The starting design, a 91-residue minibinder, sat with its second helix laid across a helical face of its target, a CARD domain-containing protein from Saganbacteria.

Target sequence: MADNDAIIKLQEDIKRFLEVYQVLSPEGKAQFEAQMAGAIKDRDEKTKKLYQALLQAAKDGREIEEAIEEMKKASSS

Starting binder: SDLNISIEEAEALRAQLEEEMEELEEEIEELEAEIAALEAEGSPAALAEAARLSLLVIILNLRLVIKIVFVGILYNHIKEEKEKEKKKKHN

Predicted starting complex, target first:
């Protein structure tokens, strides 16, 4: 099974991700999205879906619980 | 930039994130080597353990990507703030 500590640390990073995106200007959000696109461009499709779901949750202003549910749905398809 | 932090604060946070990224990269490398060894063994128990570790690698890679994005944002913030200081001194 995955290490519980690793999951907790991931949740903390996701929370920071969501919070940072919300305070950015439109130009800052565009840069954030460009950095994300570059970071995921060489990863497999399942991994890309996880990251894309996280980005969409940030764009929708979702809280961490909703963001995690969207990521779980993306990884199941 | 949109961030309300000084250049010094941004540089310290970037350095901290880069250290965390190095630690994640080392952990991922160790896990990938262990996964490869388990897959080479090939027993049902070894393959089950390799699958479990592969899920952990996915988690660690997602954390790594998030930190990469933050470092890029901080880099741009620092660059923008230094340009603002240069323009104020020039003008």
């Amino acid at each position: 099974m995955a290490d519980n500590d690793a999951i907790i640390k991931l949740q903390e990073d996701i929370k920071r991700f969501l919070e940072v995106y919300q305070v950015l200007s439109p130009e800052g959000k565009a840069q954030f999205e460009a950095q994300m696109a570059g970071a995921i461009k060489d990863r497999d499709e399942k991994t890309k879906k996880l990251y894309q779901a996280l980005l969409q949750a940030a764009k929708d202003g979702r809280e961490i619980e909703e963001a995690i549910e969207e990521m779980k749905k993306a990884s199941s398809s | 930039s949109d961030l309300n932090i000084s250049i010094e604060e941004a540089e310290a946070l970037r350095a901290q994130l880069e250290e965390e990224m190095e630690e994640l990269e080392e952990e991922i490398e160790e896990l990938e080597a262990e996964i490869a060894a388990l897959e080479a063994e090939g027993s049902p128990a070894a393959l089950a353990e390799a699958a479990r570790l592969s899920l952990l690698v996915i988690i660690l890679n997602l954390r790594l990507v998030i930190k990469i994005v933050f470092v890029g944002i901080l880099y741009n913030h620092i660059k923008e703030e230094k340009e603002k200081e240069k323009k104020k001194k020039h003008n």

All structures here were modeled, and every verdict on binding is a prediction drawn from those models rather than a measurement.

The binder's Ile59, Leu62, Val65, Ile66, Val69, Phe70 and Ile73 formed a hydrophobic stripe, running from the target's Ala6 and Leu10, past Tyr51 and Phe17, to Phe32. Along its edges, binder Arg63 and Lys67 made salt bridges with target Asp13, and binder Asn61 hydrogen-bonded to target Arg43.

The first variant put histidine in place of Arg52 and alanine in place of Phe70. The arginine had rested on target Met1, the phenylalanine on target Arg16, Phe17 and Val20. The pair appeared to impair predicted binding and was dropped. Neither new residue held a steady contact, so lost packing was the likely cost.

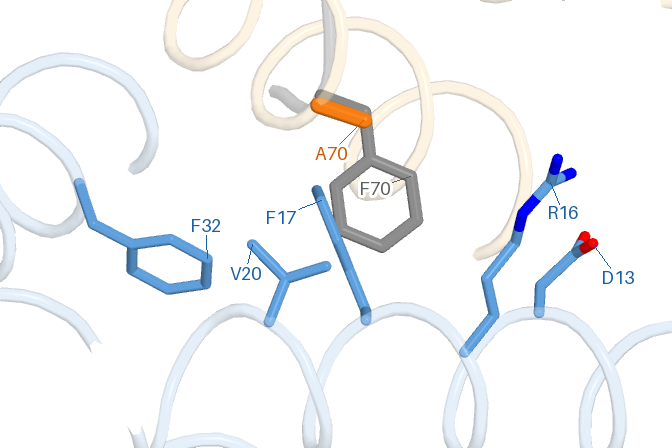
Alanine in place of Phe70 near target Arg16, Phe17 and Val20, with the old side chain gray, the new one orange and target residues blue. Dashes in these pictures mark polar contacts in a single prediction; a bond that most other predictions lack is treated as absent in the text.

Next came glycine in place of Ala45, which had no steady target contact, and threonine in place of Ile73, which leaned on target Phe32. This binder was predicted to outbind the start and became the working design. Gly45 stayed clear of the target, and Thr73 only grazed target Leu24, Phe32 and Gln35, so the contacts did not explain the gain.

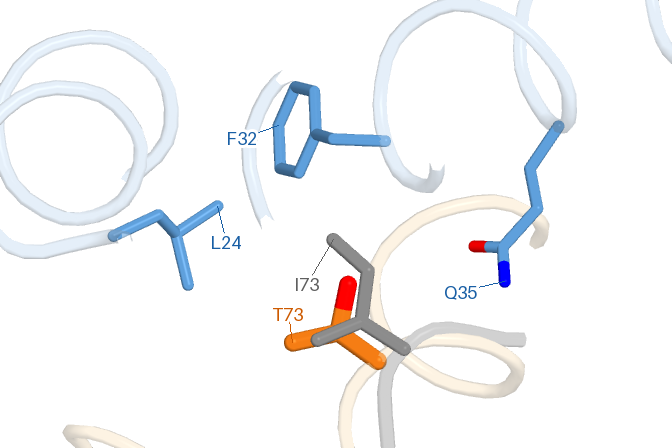
Threonine in place of Ile73, beside target Leu24, Phe32 and Gln35.

Leucine in place of Phe70 exchanged the ring lying against target Arg16, Phe17 and Val20 for a smaller aliphatic group. The prediction, in short, was better binding, and the leucine was kept. It still covered target Arg16 and Val20, while binder Val69 now reached target Phe17 and binder Thr73 settled on target Leu24. Farther off, binder Arg52 traded target Met1 for a salt bridge with Asp3. Removing the ring may have let the helix seat more closely.

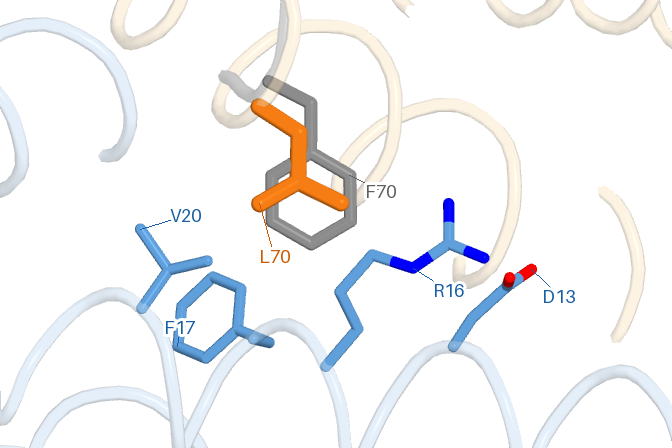
Leucine in place of Phe70, with target Arg16, Phe17 and Val20.

Leucines then went in place of Ile59, which touched target Ala6 and Leu10, and Ile66, nestled among target Asp13, Ile14, Phe17 and Leu54. These interface mutations strongly disfavored modeled binding and were discarded. Leu66 kept the same partners, but Leu59 merely brushed target Leu10, and binder Val69 lost target Phe17. Since the two amino acids are isomers, shape presumably mattered at one or both sites.

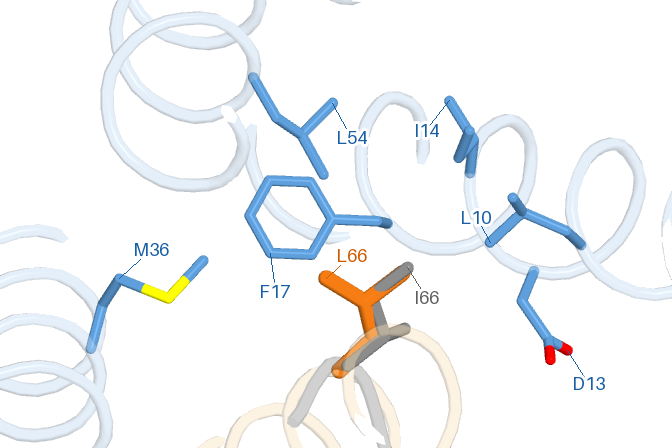
Leucine in place of Ile66, among target Asp13, Ile14, Phe17 and Leu54.

Alanine in place of Leu60, which had no lasting target contact, came with glycine in place of Leu62, which filled a patch of target Leu10, Leu50, Tyr51 and Met71. The pair appeared to impair predicted binding severely. Neither new residue engaged the target, and binder Asn61 and Asn76 lost hydrogen bonds to target Tyr51 and Gln31, respectively. Glycine probably left a cavity and may also have loosened the helix.

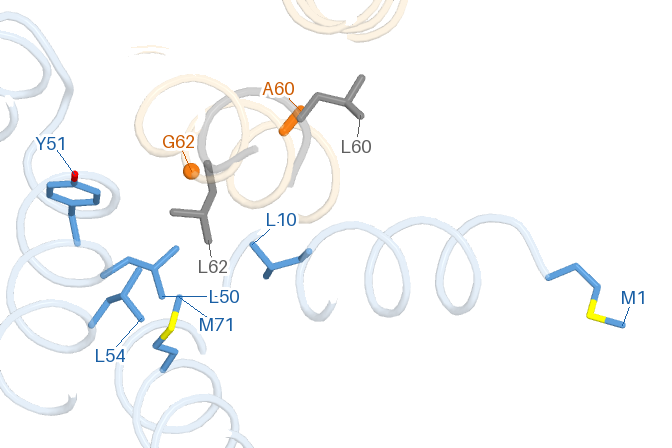
Glycine in place of Leu62 and alanine in place of Leu60, with target Leu10, Leu50, Tyr51 and Met71.

Glutamine was tried in place of Gly72, which just skimmed target Gln35. This binder was expected to underperform the working design. The glutamine lay against Gln35, but binder Val65 lost target Met36, and binder Val69 lost target Phe17 and Gln35. A side chain here may have propped the surfaces apart.

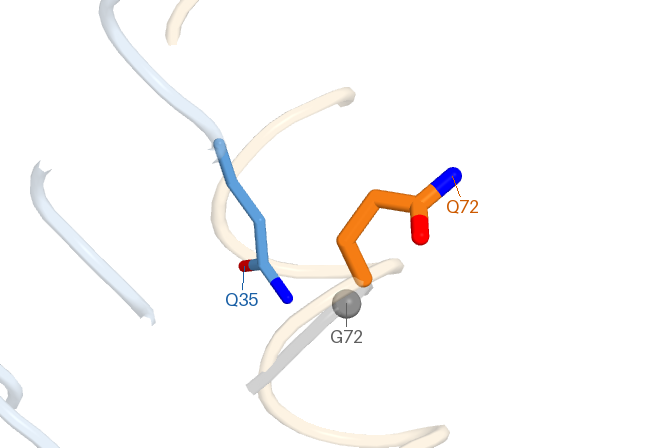
Glutamine in place of Gly72, opposite target Gln35.

Methionine in place of Val65 lengthened a side chain seated against target Met36 and Tyr51. In brief, the forecast was far worse binding. The methionine held only Tyr51, while binder Asn61 let go of target Arg43 and binder Val69 of target Phe17. The space seemed better suited to a compact residue.

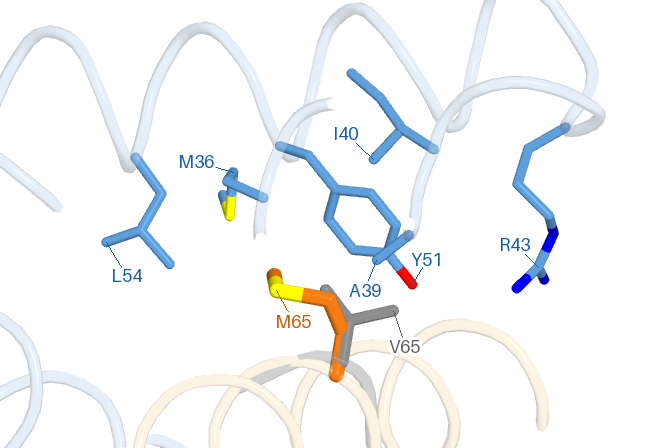
Methionine in place of Val65, near target Met36, Arg43 and Tyr51.

Glutamine in place of Ile59 put a polar group where the binder met target Ala6 and Leu10. Its influence on predicted binding was about neutral, and the isoleucine stayed. Gln59 retained Leu10 but not Ala6; a backbone hydrogen bond to target Gln35 appeared as another, to target Tyr51, vanished. The position apparently tolerated some polarity.

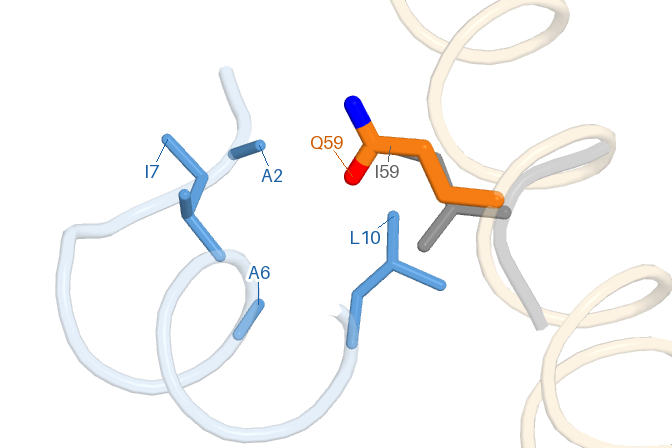
Glutamine in place of Ile59, beside target Ala6 and Leu10.

The next variant had glutamine in place of Leu13, a first-helix residue that brushed target Arg16, and valine in place of Ile59, over target Ala6 and Leu10. Together they appeared to improve predicted binding, and both entered the working design. Binder Gln13 hydrogen-bonded to target Arg16, and Val59 kept the isoleucine's partners. Binder Leu3 also gained target Leu24, and binder Gly72 made a backbone hydrogen bond to target Gln35. An amide plausibly suited the arginine's charged tip, though neither mutation was tested alone.

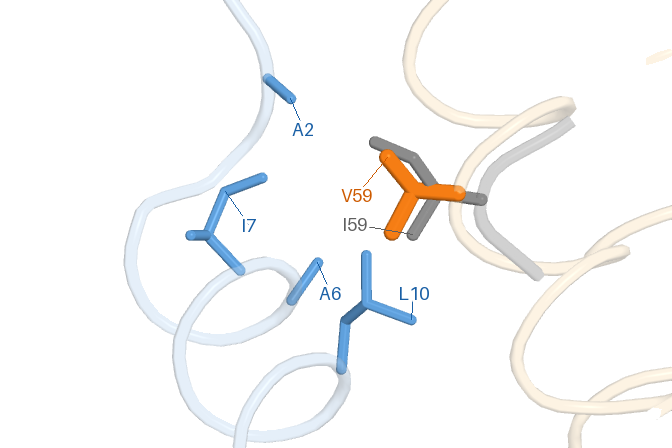
Valine in place of Ile59, beside target Ala6 and Leu10.

Alanine then went in place of Leu62, which contacted target Leu10, Tyr51 and Met71, and tyrosine in place of Thr73, which rested on target Leu24. This binder was predicted to fall far short of the working design. The tyrosine added target Gln31 and Phe32, but the alanine no longer reached Met71, and hydrogen bonds to target Arg16 and Arg43 disappeared. An underfilled patch, a bulky ring shifting the helix, or both could have been responsible.

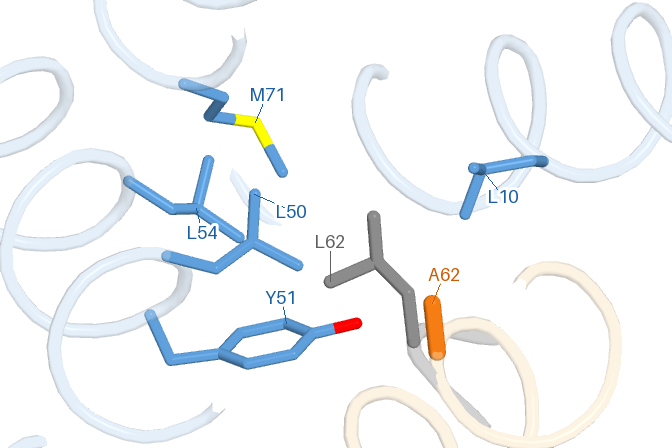
Alanine in place of Leu62, facing target Leu10, Tyr51 and Met71.

Glycine in place of Asp2, whose backbone bonded to that of target Val23, accompanied glutamine in place of Lys67, a salt-bridge partner of target Asp13. The short prediction was little change, and neither was adopted. Gly2 only grazed target Val23 and Ser25, while Gln67 hydrogen-bonded to target Asp13. A neutral donor seemed sufficient, at least with binder Arg63 still present.

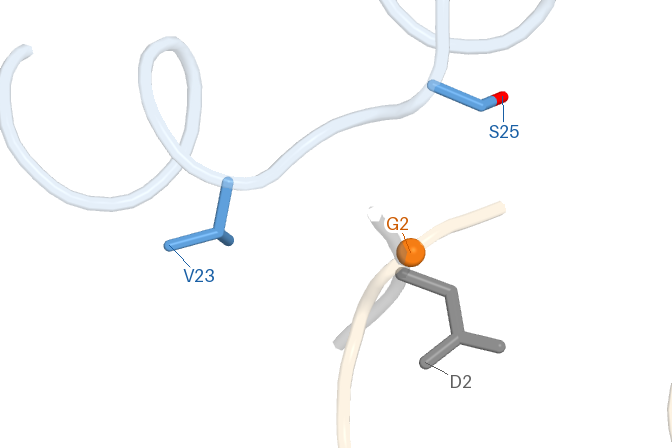
Glycine in place of Asp2, near target Val23 and Ser25.

Methionine in place of Val65 came up again on the updated working design, where the valine still met target Met36 and Tyr51. It strongly disfavored computed binding. This time the methionine touched target Ala39 and Tyr51, while binder Val69 lost target Phe17 and binder Gly72 lost its bond to target Gln35. The repeat strengthened the suspicion that extra length here unsettled nearby packing.

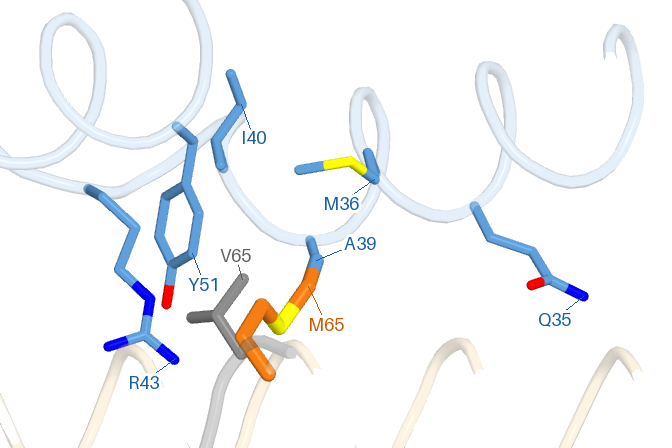
Methionine in place of Val65, with target Met36, Ala39 and Tyr51.

Arginine in place of Asn61, the hydrogen-bond partner of target Arg43, was paired with methionine in place of Leu70, which covered target Arg16 and Val20. In the model, they appeared to impair binding greatly. Arg61 made a backbone hydrogen bond with target Tyr51 but brought its positive charge close to Arg43, and Met70 lost Val20. Repulsion and thinner packing may both have contributed.

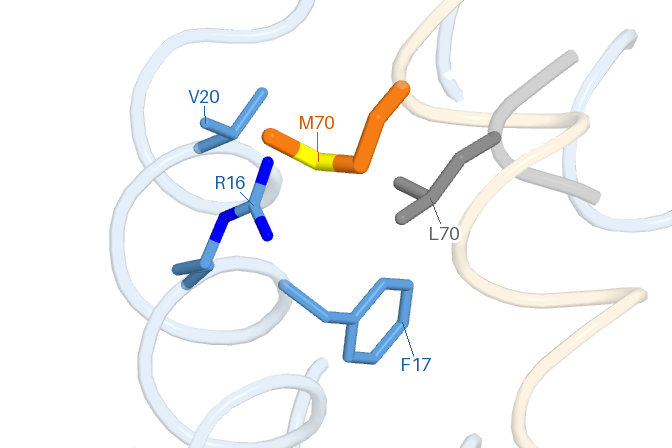
Methionine in place of Leu70, near target Arg16, Phe17 and Val20.

Alanine in place of Leu62 returned, now with histidine in place of Arg63. The leucine had touched target Leu10, Tyr51 and Met71; the arginine had lain along target Lys9 and Leu10 and paired with Asp13. The binder was expected to underperform the working design badly. It could not be placed reliably on the target, leaving no contacts to interpret, although every variant that shortened Leu62 shared this outcome.

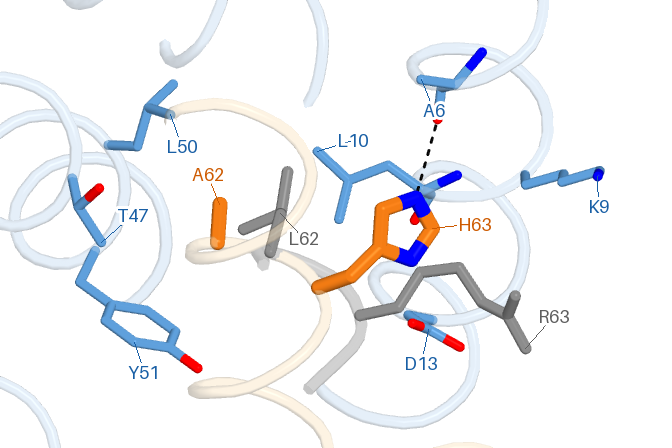
Histidine in place of Arg63 and alanine in place of Leu62, with target Lys9, Leu10, Asp13 and Tyr51.

Serine in place of Arg63, by itself, removed the long side chain spanning target Lys9, Leu10 and Asp13. Put briefly, predicted binding was about the same, and the arginine stayed. The serine hydrogen-bonded to Asp13, which may have sufficed with binder Lys67 nearby. That cast more suspicion on Ala62 in the preceding variant, though histidine need not behave like serine.

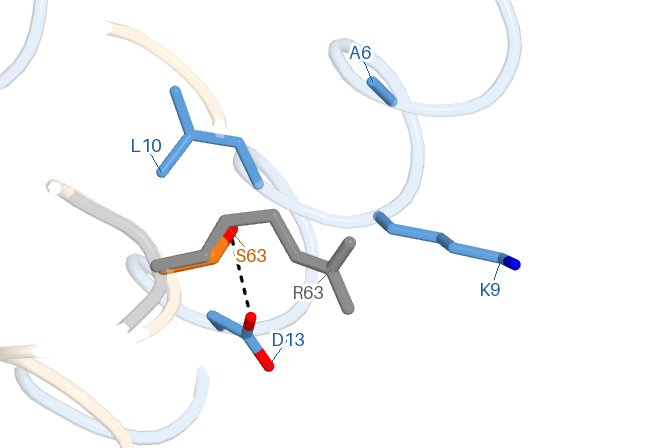
Serine in place of Arg63, beside target Lys9, Leu10 and Asp13.

Proline went in place of Ser1, which lightly touched target Val23, Leu24 and Ser25, and histidine in place of Arg52, by now without a steady target partner. The pair had a roughly neutral influence on modeled binding and was not kept. His52 hydrogen-bonded to target Asp3 while binder Gly72 lost its bond to target Gln35, perhaps an even trade.

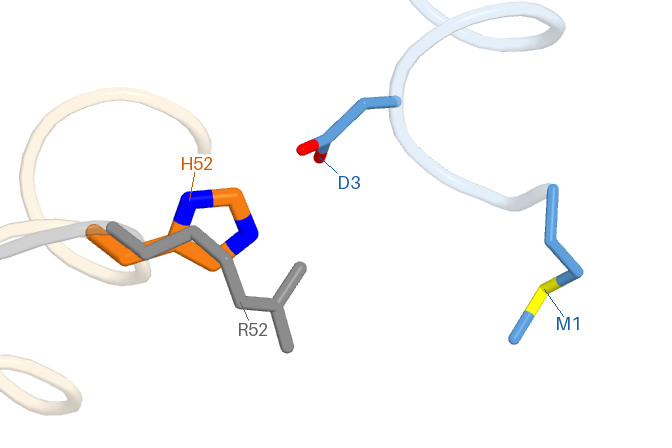
Histidine in place of Arg52, near target Met1 and Asp3.

Phenylalanine in place of Ser1 enlarged that same terminal residue beside target Val23, Leu24 and Ser25. It appeared to weaken predicted binding sharply. The ring lay on target Arg16 and Val20, while binder Leu3, Gln13 and Val65 lost target Leu24, Arg16 and Met36, respectively. It probably intruded on a surface the binder already used.

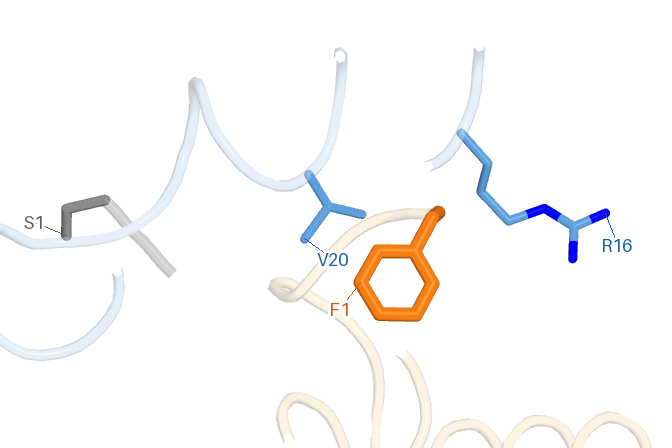
Phenylalanine in place of Ser1 near target Arg16 and Val20, with the old binder laid onto the new pose.

Alanine in place of Leu17, which leaned on target Arg16, came with arginine in place of Gly72, whose backbone bonded to target Gln35. This binder was predicted to trail the working design by a wide margin. Ala17 lost contact, Arg72 lay against Gln35 without the hydrogen bond, and binder Val69 slipped off target Phe17. Crowding at position 72 would fit the earlier glutamine result, but the missing leucine could also have mattered.

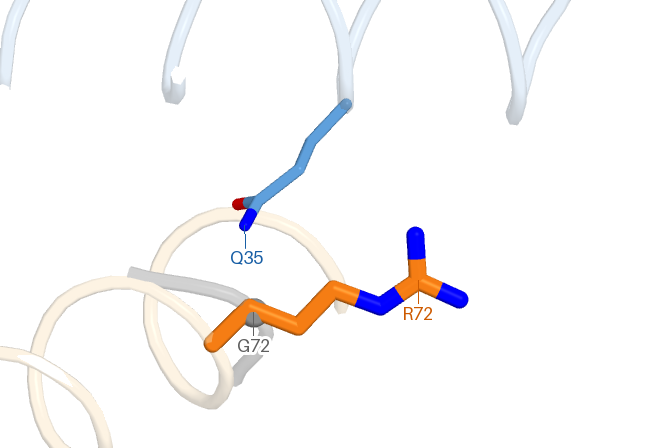
Arginine in place of Gly72, opposite target Gln35.

Tyrosine in place of Val65 brought a ring to the site against target Met36 and Tyr51. It disfavored predicted binding, and the valine stayed. The tyrosine touched target Arg43, Thr47 and Tyr51, with hydrogen bonds to Arg43 and Tyr51, but gave up Met36, and binder Asn61 lost its own bond to Arg43. As with methionine, a larger residue seemed to displace more than it supplied.

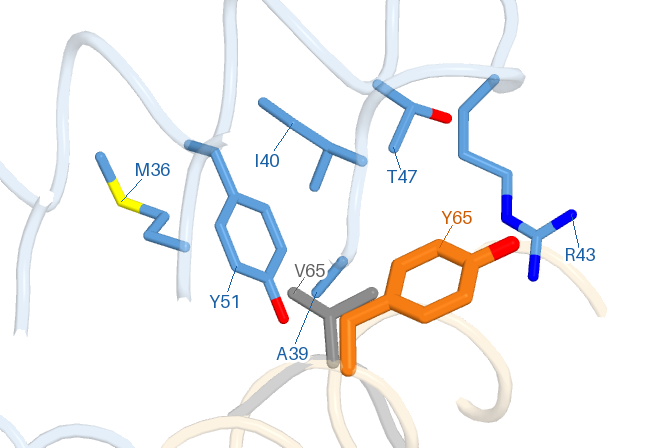
Tyrosine in place of Val65, among target Met36, Arg43, Thr47 and Tyr51.

The best design overall carried glutamine in place of Leu13, glycine in place of Ala45, valine in place of Ile59, leucine in place of Phe70 and threonine in place of Ile73. It was predicted to bind far better than the start, with a confidently modeled interface.

Final binder: SDLNISIEEAEAQRAQLEEEMEELEEEIEELEAEIAALEAEGSPGALAEAARLSLLVIVLNLRLVIKIVLVGTLYNHIKEEKEKEKKKKHN

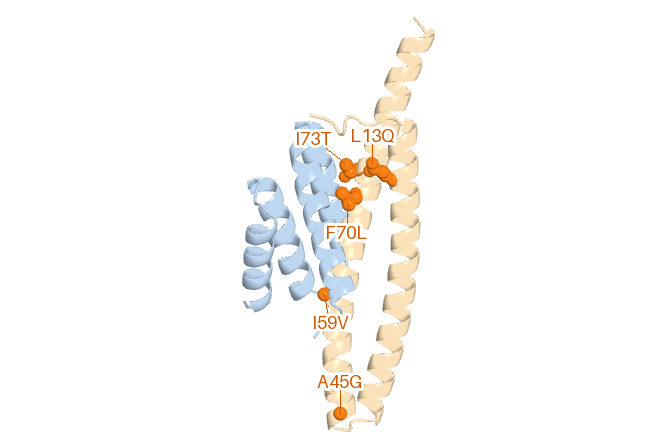
The final complex, with the target pale blue, the binder pale orange and side chains that differ from the start as orange spheres.

Against this target, the predictions favor a closely fitted aliphatic stripe on the binder: a full leucine at 62 for target Leu10, Tyr51 and Met71, a compact valine at 65 for target Met36 and Tyr51, and leucine at 70 for target Arg16 and Val20. Binder Ile66 and Val69 complete the stripe around target Phe17, and loss of the valine's contact there repeatedly accompanied poorer predictions.

Around that core, they favor neutral hydrogen-bonding residues at binder positions 13 and 61, facing target Arg16 and Arg43, and donors at 63 and 67 for target Asp13, where either charge could be given up while the other remained. Binder position 59 accepts valine, isoleucine or glutamine, and threonine serves at 73. The things to avoid are larger residues at 65 and 72, phenylalanine at the binder's first position and, on the evidence of paired mutations only, a shortened side chain at 62 or a positive charge beside target Arg43.